# Mutating a nanobody against the toxin RelE

The target is the addiction module toxin RelE, from Bacteria candidate phyla.

Target sequence: MKEKKFTIRFSNKAYHSFKRILQEWQHRVEEAISSLAQSPFYGKKMWGKFQAKRHLRVWPYRIIYEVKEKENLIYILNIAQRRSIGYKCFF

Starting nanobody, numbered sequentially along the chain: QVQLQESGGGLVQPGGSLRLSCAASGSISGIFRMGWYRQAPGKQRELVAAISTSGSTNYADSVKGRFTISRDNAKNTVYLQMNSLKPEDTAVYYCTALVSDDQAIYWGQGTQVTVSS

The two are predicted to dock like this:
Amino acid sequence: MKEKKFTIRFSNKAYHSFKRILQEWQHRVEEAISSLAQSPFYGKKMWGKFQAKRHLRVWPYRIIYEVKEKENLIYILNIAQRRSIGYKCFF
Amino acid sequence: QVQLQESGGGLVQPGGSLRLSCAASGSISGIFRMGWYRQAPGKQRELVAAISTSGSTNYADSVKGRFTISRDNAKNTVYLQMNSLKPEDTAVYYCTALVSDDQAIYWGQGTQVTVSS
Repeated sequence: MKEKKFTIRFSNKAYHSFKRILQEWQHRVEEAISSLAQSPFYGKKMWGKFQAKRHLRVWPYRIIYEVKEKENLIYILNIAQRRSIGYKCFF
Repeated sequence: QVQLQESGGGLVQPGGSLRLSCAASGSISGIFRMGWYRQAPGKQRELVAAISTSGSTNYADSVKGRFTISRDNAKNTVYLQMNSLKPEDTAVYYCTALVSDDQAIYWGQGTQVTVSS
């Protein structure tokens, strides 16, 4: 009912990763990301110099994002598959 | 800025049908994905149906076989045909669009769908 006014934007990296996800998983990932507009701090905080960043797990994916409170913005930094053998460093 | 304008909501009896429409306007470079969310009182917003530019669709399990999403890419418009409506489909339905150049998700203001005898 009461709407938070956070907007959601993707980095280039996250956007292109999202486009390559199979449509069934795009549905789940998008739903989870969109729920952050109502609960921006739901994801777990990350360590050290990444303290502004959070992660949200949507099996088999992990979503790395940042909450920019002054801008009412949720910025999706990366979407990575948990079981990917060729992990790229996202941090 | 992109604006999404929904129409077609209303009151309908169980077993009835409604067709929702949502047109995107404003500074639109392209829309990768459009869809419909719904939120019932006291519940989380859920993604009901989505359609990509290629025409690929996905549906929530609760609506498969009853709801059909379609889009008119030339008009930047998405439709949701809702058949065999049930009281549990009662919710505010929100149009959504993922705009390519913005890399951002936009939502409409919502349209009420009420299924009650």

All structures and outcomes here come from computation, and none from measurement.

## Step 1: R33T/S100R

The R33T/S100R variant shows poorer predicted binding. In CDR1, R33 lies against target F18, hydrogen-bonds to target Q26 and forms a salt bridge with target E30. The short, neutral threonine reaches only E30. In CDR3, S100 hydrogen-bonds to target Y15, which arginine merely grazes. Either loss could explain the decline, and the starting design remains the current lead.

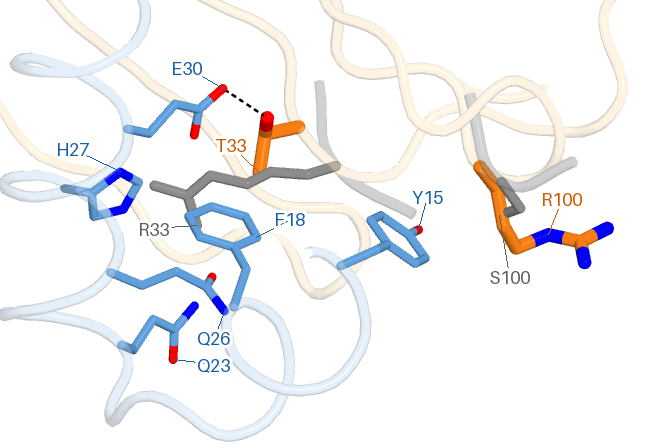
R33T/S100R near target Y15, F18, Q26 and E30, with old side chains in gray, new ones in orange and target residues in blue. These views use one predicted model apiece and draw its polar contacts as dashes; the description keeps to bonds found in a majority of the models.

## Step 2: A50L/S100A

In this binder, A50L/S100A sharply reduces predicted binding. CDR2's A50 has no lasting contact, and leucine only brushes target H27 and E30. Alanine at 100 lacks the hydroxyl that bonds to target Y15. Binder F32 and R33 also lose touch with target F18, suggesting a disturbance that spreads beyond the mutated sites.

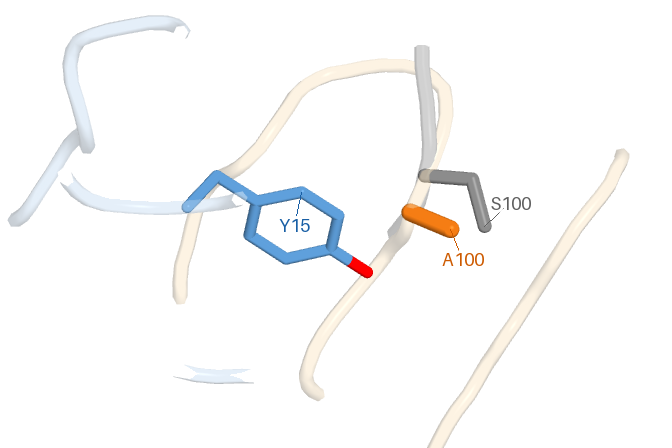
S100A beside target Y15.

## Step 3: Y59K/S100F

As long as Y59K/S100F is included, the binder is expected to underperform the current lead badly. No reliable complex emerges, so the new contacts are unknown. CDR2's Y59 only skims target H27, whereas phenylalanine at 100 replaces a small hydrogen-bonding group with a bulky ring, making it the likelier suspect.

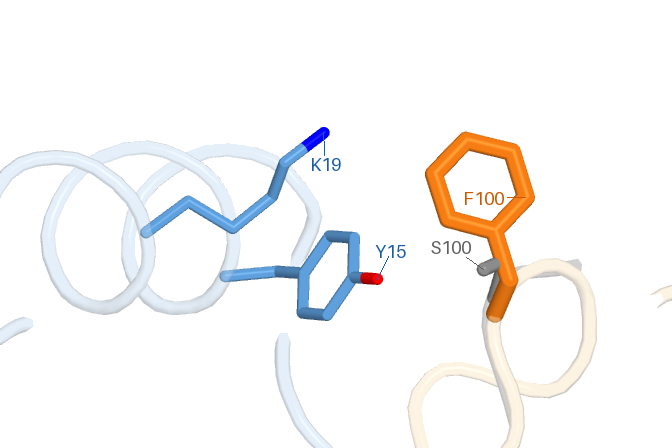
S100F with target Y15 and K19.

## Step 4: S56Y/I105K

Under the S56Y/I105K variant, the predicted interaction is essentially unaffected. Tyrosine at 56 in CDR2 extends the contact from target Q23 to E24. Lysine at 105 in CDR3 keeps the backbone hydrogen bond to target I8, but trades hydrophobic contact with target F10 for a salt bridge to target E30. Gains and losses may cancel, and neither mutation is kept.

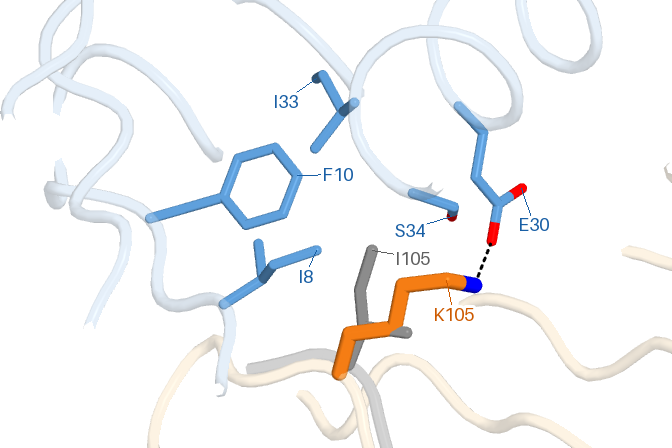
I105K among target I8, F10 and E30.

## Step 5: A50R/L98Y

With A50R/L98Y in place, the binder appears in the prediction to fall far behind the current lead. Its placement on the target becomes uncertain. CDR3's L98 normally nestles among target F10, Y15 and F18, an aromatic patch well suited to leucine. Tyrosine may be too large there, although the long, charged arginine at 50 could also be responsible.

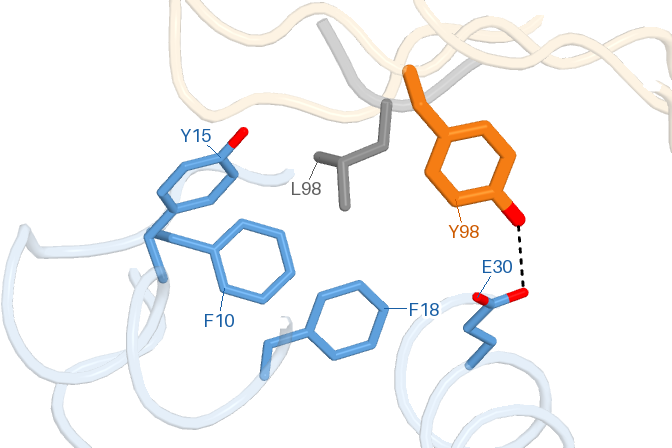
L98Y near target F10, Y15 and F18.

## Step 6: L98F/S100W

The L98F/S100W variant shows much poorer predicted binding. Again the complex cannot be modelled reliably. Both original residues touch target Y15, and both replacements are large rings, so crowding is plausible. Phenylalanine preserves the hydrophobicity of L98, but not its shape.

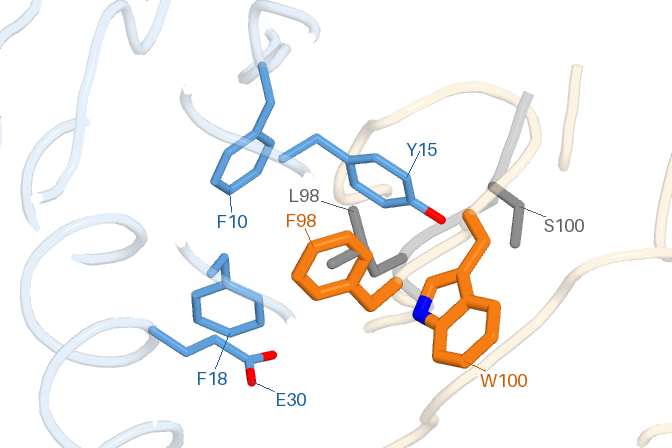
L98F/S100W with target F10, Y15 and F18.

## Step 7: R33D/Y59L

In this binder, R33D/Y59L greatly reduces modelled binding. Aspartate puts a negative charge beside target E30, turning a salt bridge into probable repulsion, and loses the contacts with target F18 and Q26. Leucine at 59 gives up a marginal contact with target H27. The charge reversal is the more convincing explanation, though it is not tested alone.

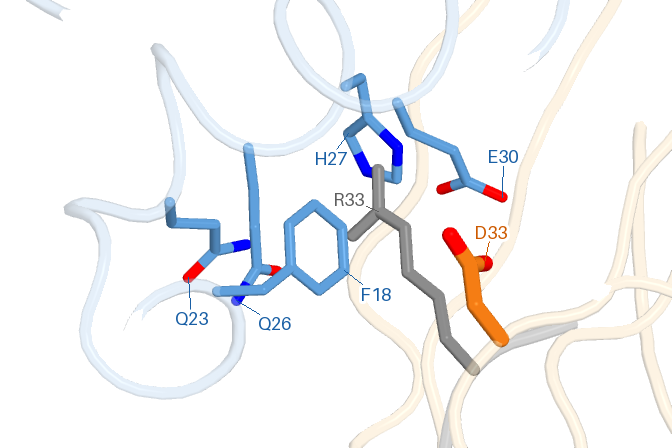
R33D near target F18, Q26 and E30.

## Step 8: S56H/Q103I

As long as S56H/Q103I is included, the binder is predicted to underperform the current lead. Histidine at 56 touches target Q23, as serine does. CDR3's Q103 pairs its backbone with target F10, and also hydrogen-bonds to that residue's backbone and to target N12. Isoleucine preserves the backbone pairing and lies against target F10, N12 and Y15, but its side chain cannot hydrogen-bond. This site seems to want a polar tip.

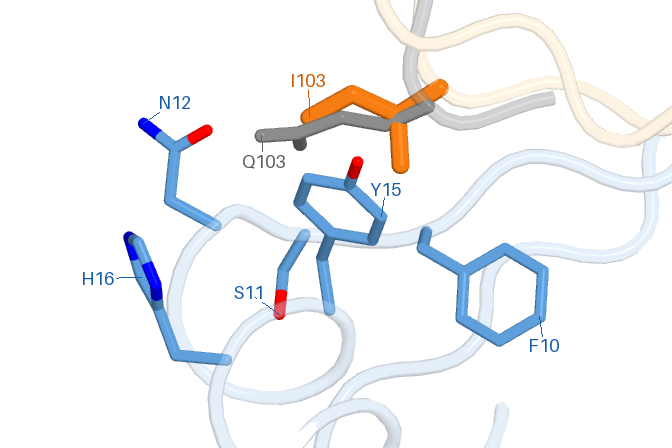
Q103I beside target F10, N12 and Y15.

## Step 9: L98Y/I105V

Under the L98Y/I105V variant, the predicted interaction is strongly disfavoured. No dependable binding arrangement is found. Valine shortens the side chain that covers target I8 and F10, a fairly mild change. L98Y gives the same result with a different partner in step 5, which points toward the tyrosine.

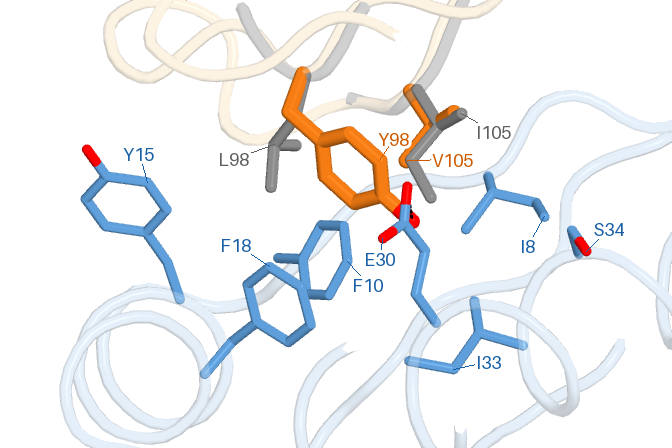
L98Y/I105V with target I8, F10, Y15 and F18.

## Step 10: R33Y/Q103R

With R33Y/Q103R in place, the binder appears in the prediction to outbind the current lead. Tyrosine at 33 gives up the salt bridge, instead resting against target H27 and E30 and hydrogen-bonding to H27. Arginine at 103 loses the hydrogen bond to target N12 but keeps those to the backbone of target F10, and stretches along target F10, S11, N12 and Y15.

Its long stem and hydrogen-bond donors plausibly suit this surface, though the credit cannot be divided. Both mutations enter the current lead.

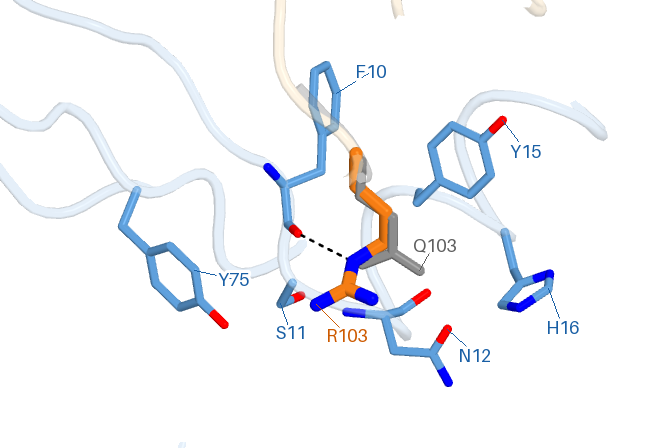
Q103R alongside target F10, S11, N12 and Y15.

## Step 11: F32Y/A104I

The F32Y/A104I variant shows better predicted binding. CDR1's F32 lies against target F18, K19 and Q26. Tyrosine retains these contacts, reaches target Y15 and adds a hydrogen bond to Q26. In CDR3, isoleucine at 104 covers target T7 as well as R9, where alanine reaches only R9. Each mutation extends an existing contact, and both are carried forward.

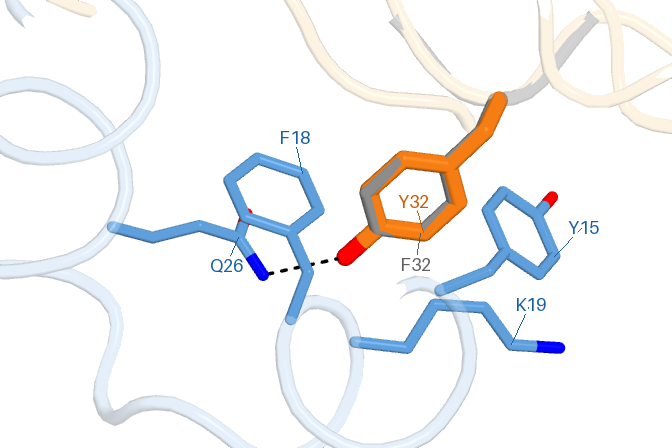
F32Y among target Y15, F18, K19 and Q26.

## Step 12: Y32F/D102G

In this binder, Y32F/D102G reduces predicted binding. Returning to phenylalanine removes the hydrogen bond to target Q26 and the contact with target Y15, which supports a role for the hydroxyl. Glycine at 102 in CDR3 keeps the backbone bond to target R9, but may loosen the loop, since binder I104 slips off target T7.

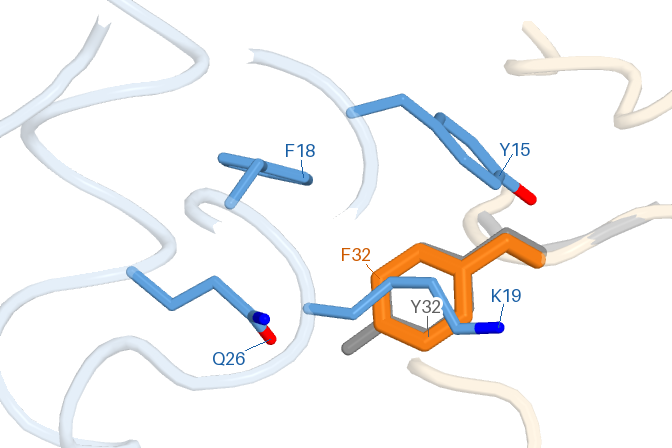
Y32F with target Y15, F18, K19 and Q26.

## Step 13: N58S/R103Q

As long as N58S/R103Q is included, the binder is expected to underperform the current lead. Serine at 58 in CDR2 touches target H27, as asparagine does. Glutamine at 103 regains the hydrogen bond to target N12, but loses one to the backbone of target F10 and no longer covers target S11. Arginine's broader contact seems to outweigh its closeness to the positively charged target R9.

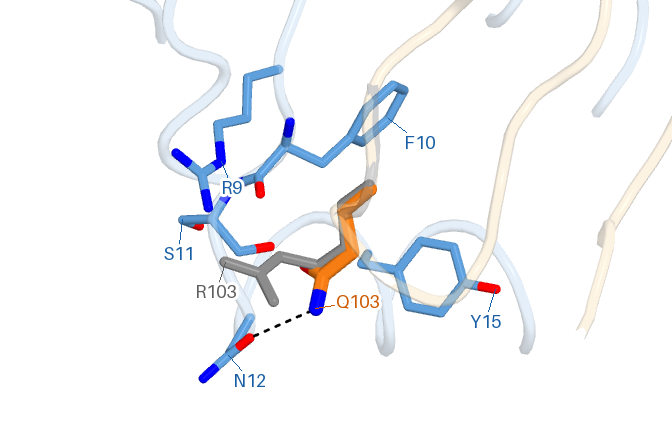
R103Q near target R9, F10, S11 and N12.

## Step 14: S100N/R103K

Under the S100N/R103K variant, the modelled interaction is disfavoured. Asparagine at 100 still hydrogen-bonds to target Y15, although binder Y32 loses contact with that ring. Lysine at 103 bonds to target N12, but gives up the contact with target S11 and the extra bond to the backbone of target F10. Positive charge alone may not substitute for arginine's flat guanidinium group.

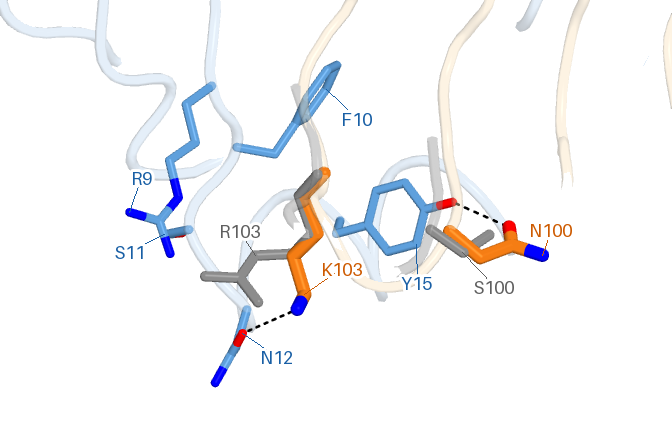
S100N/R103K with target F10, S11, N12 and Y15.

## Step 15: L98D/D102F

With L98D/D102F in place, the binder appears in the prediction to trail the current lead by a wide margin. The complex is too uncertain to read contacts from. Aspartate at 98 would bury a charge among target F10, Y15 and F18, which is usually costly. Phenylalanine at 102 adds bulk where the backbone bonds to target R9, and may contribute.

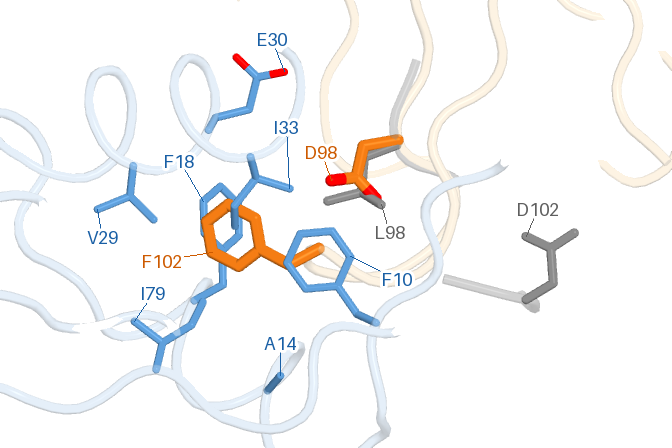
L98D/D102F laid onto the earlier design's pose, with target F10, F18 and E30.

## Step 16: I104T/I105L

The I104T/I105L variant shows poorer predicted binding. Threonine hydrogen-bonds to target R9 but gives up isoleucine's contact with target T7. Leucine stays paired with target I8 but loses target F10, and binder D102 loses its backbone bond to target R9. The isoleucines seem to fit this target strand better, and both stay.

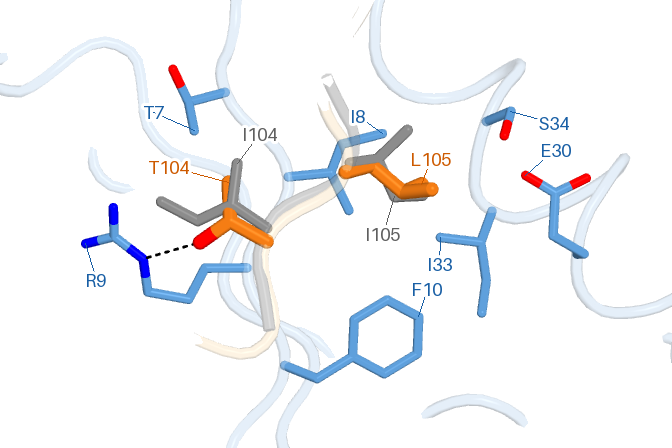
I104T/I105L along target T7, I8, R9 and F10.

## Step 17: Y33R/N58S

In this binder, Y33R/N58S boosts predicted binding. In the current lead, Y33 rests only against target E30. Arginine restores the salt bridge there, lies against target F18 and hydrogen-bonds to target Q23 and Q26. Serine at 58 now hydrogen-bonds to target H27, which framework L47 also engages again.

Because N58S also appears in step 13, its own value remains unclear. The return to arginine suggests that the gain in step 10 owes more to Q103R than to R33Y. Both new mutations are kept.

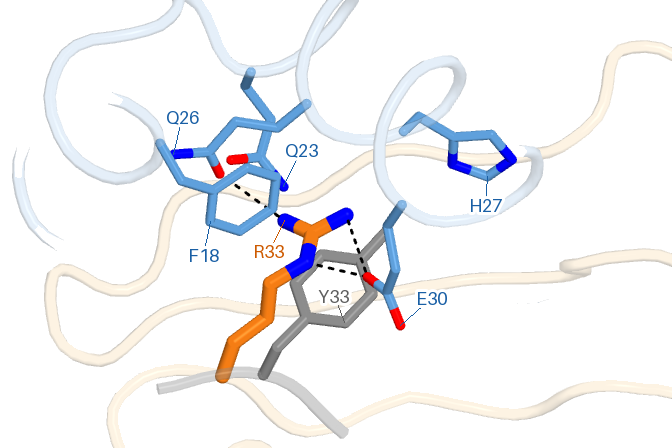
Y33R among target F18, Q23, Q26 and E30.

## Step 18: Y32R/Y59W

As long as Y32R/Y59W is included, the binder is predicted to underperform the current lead severely. Arginine at 32 still touches target Y15 and K19, but loses target F18 and the hydrogen bond to target Q26. Neighbouring binder R33 also loses its bond to target Q23. Tryptophan at 59, like tyrosine, only skims target H27, so the change at 32 is the likelier cause.

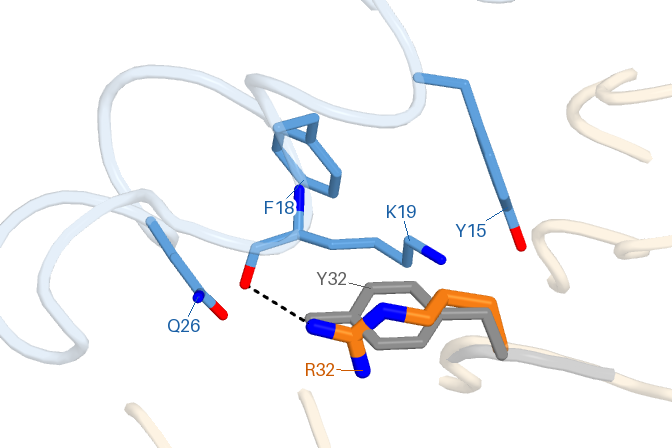
Y32R near target Y15, F18, K19 and Q26.

## The resulting design

The best design overall comes from step 17 and differs from the start by F32Y/N58S/Q103R/A104I. It is predicted to bind far better than the starting nanobody, with a confidently modelled interface.

Final sequence: QVQLQESGGGLVQPGGSLRLSCAASGSISGIYRMGWYRQAPGKQRELVAAISTSGSTSYADSVKGRFTISRDNAKNTVYLQMNSLKPEDTAVYYCTALVSDDRIIYWGQGTQVTVSS

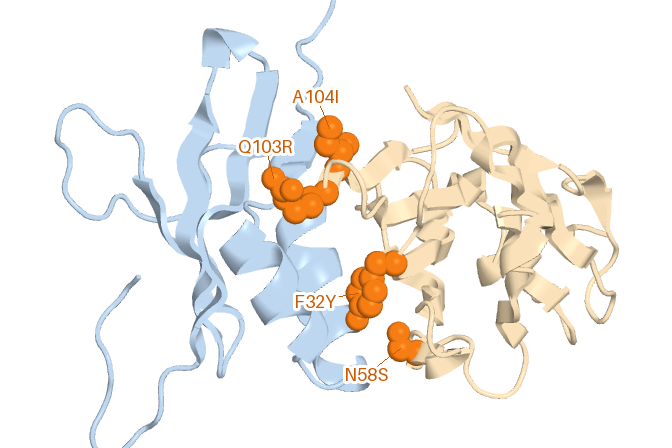
The whole final complex, with the target in pale blue, the binder in pale orange and side chains that differ from the start as orange spheres.

## What this target wants from a binder

Along the target strand from T7 to F10, the predictions favor backbone pairing through binder positions 103 and 105. They prefer a long hydrogen-bond donor, arginine, at 103 and hydrophobic isoleucines at 104 and 105, although lysine at 105 is tolerated alongside S56Y. At the target's aromatic patch of F10, Y15 and F18, they favor leucine at 98, with a small serine at 100 bonding to Y15.

On the target helices, they favor tyrosine at 32, to cover F18 and bond to Q26, and arginine at 33, to pair with E30. Serines at binder positions 56 and 58 meet target Q23 and H27. The untested framework residues Y37 and L47 complete the interface against target H27, E30, E31 and S34.

The predictions argue against rings or negative charge at 98, bulk at 100 or 50, arginine at 32 and an acidic side chain facing target E30. Since every step pairs mutations, these preferences are inferences, firmest where different pairings agree, as at binder positions 98, 100 and 103.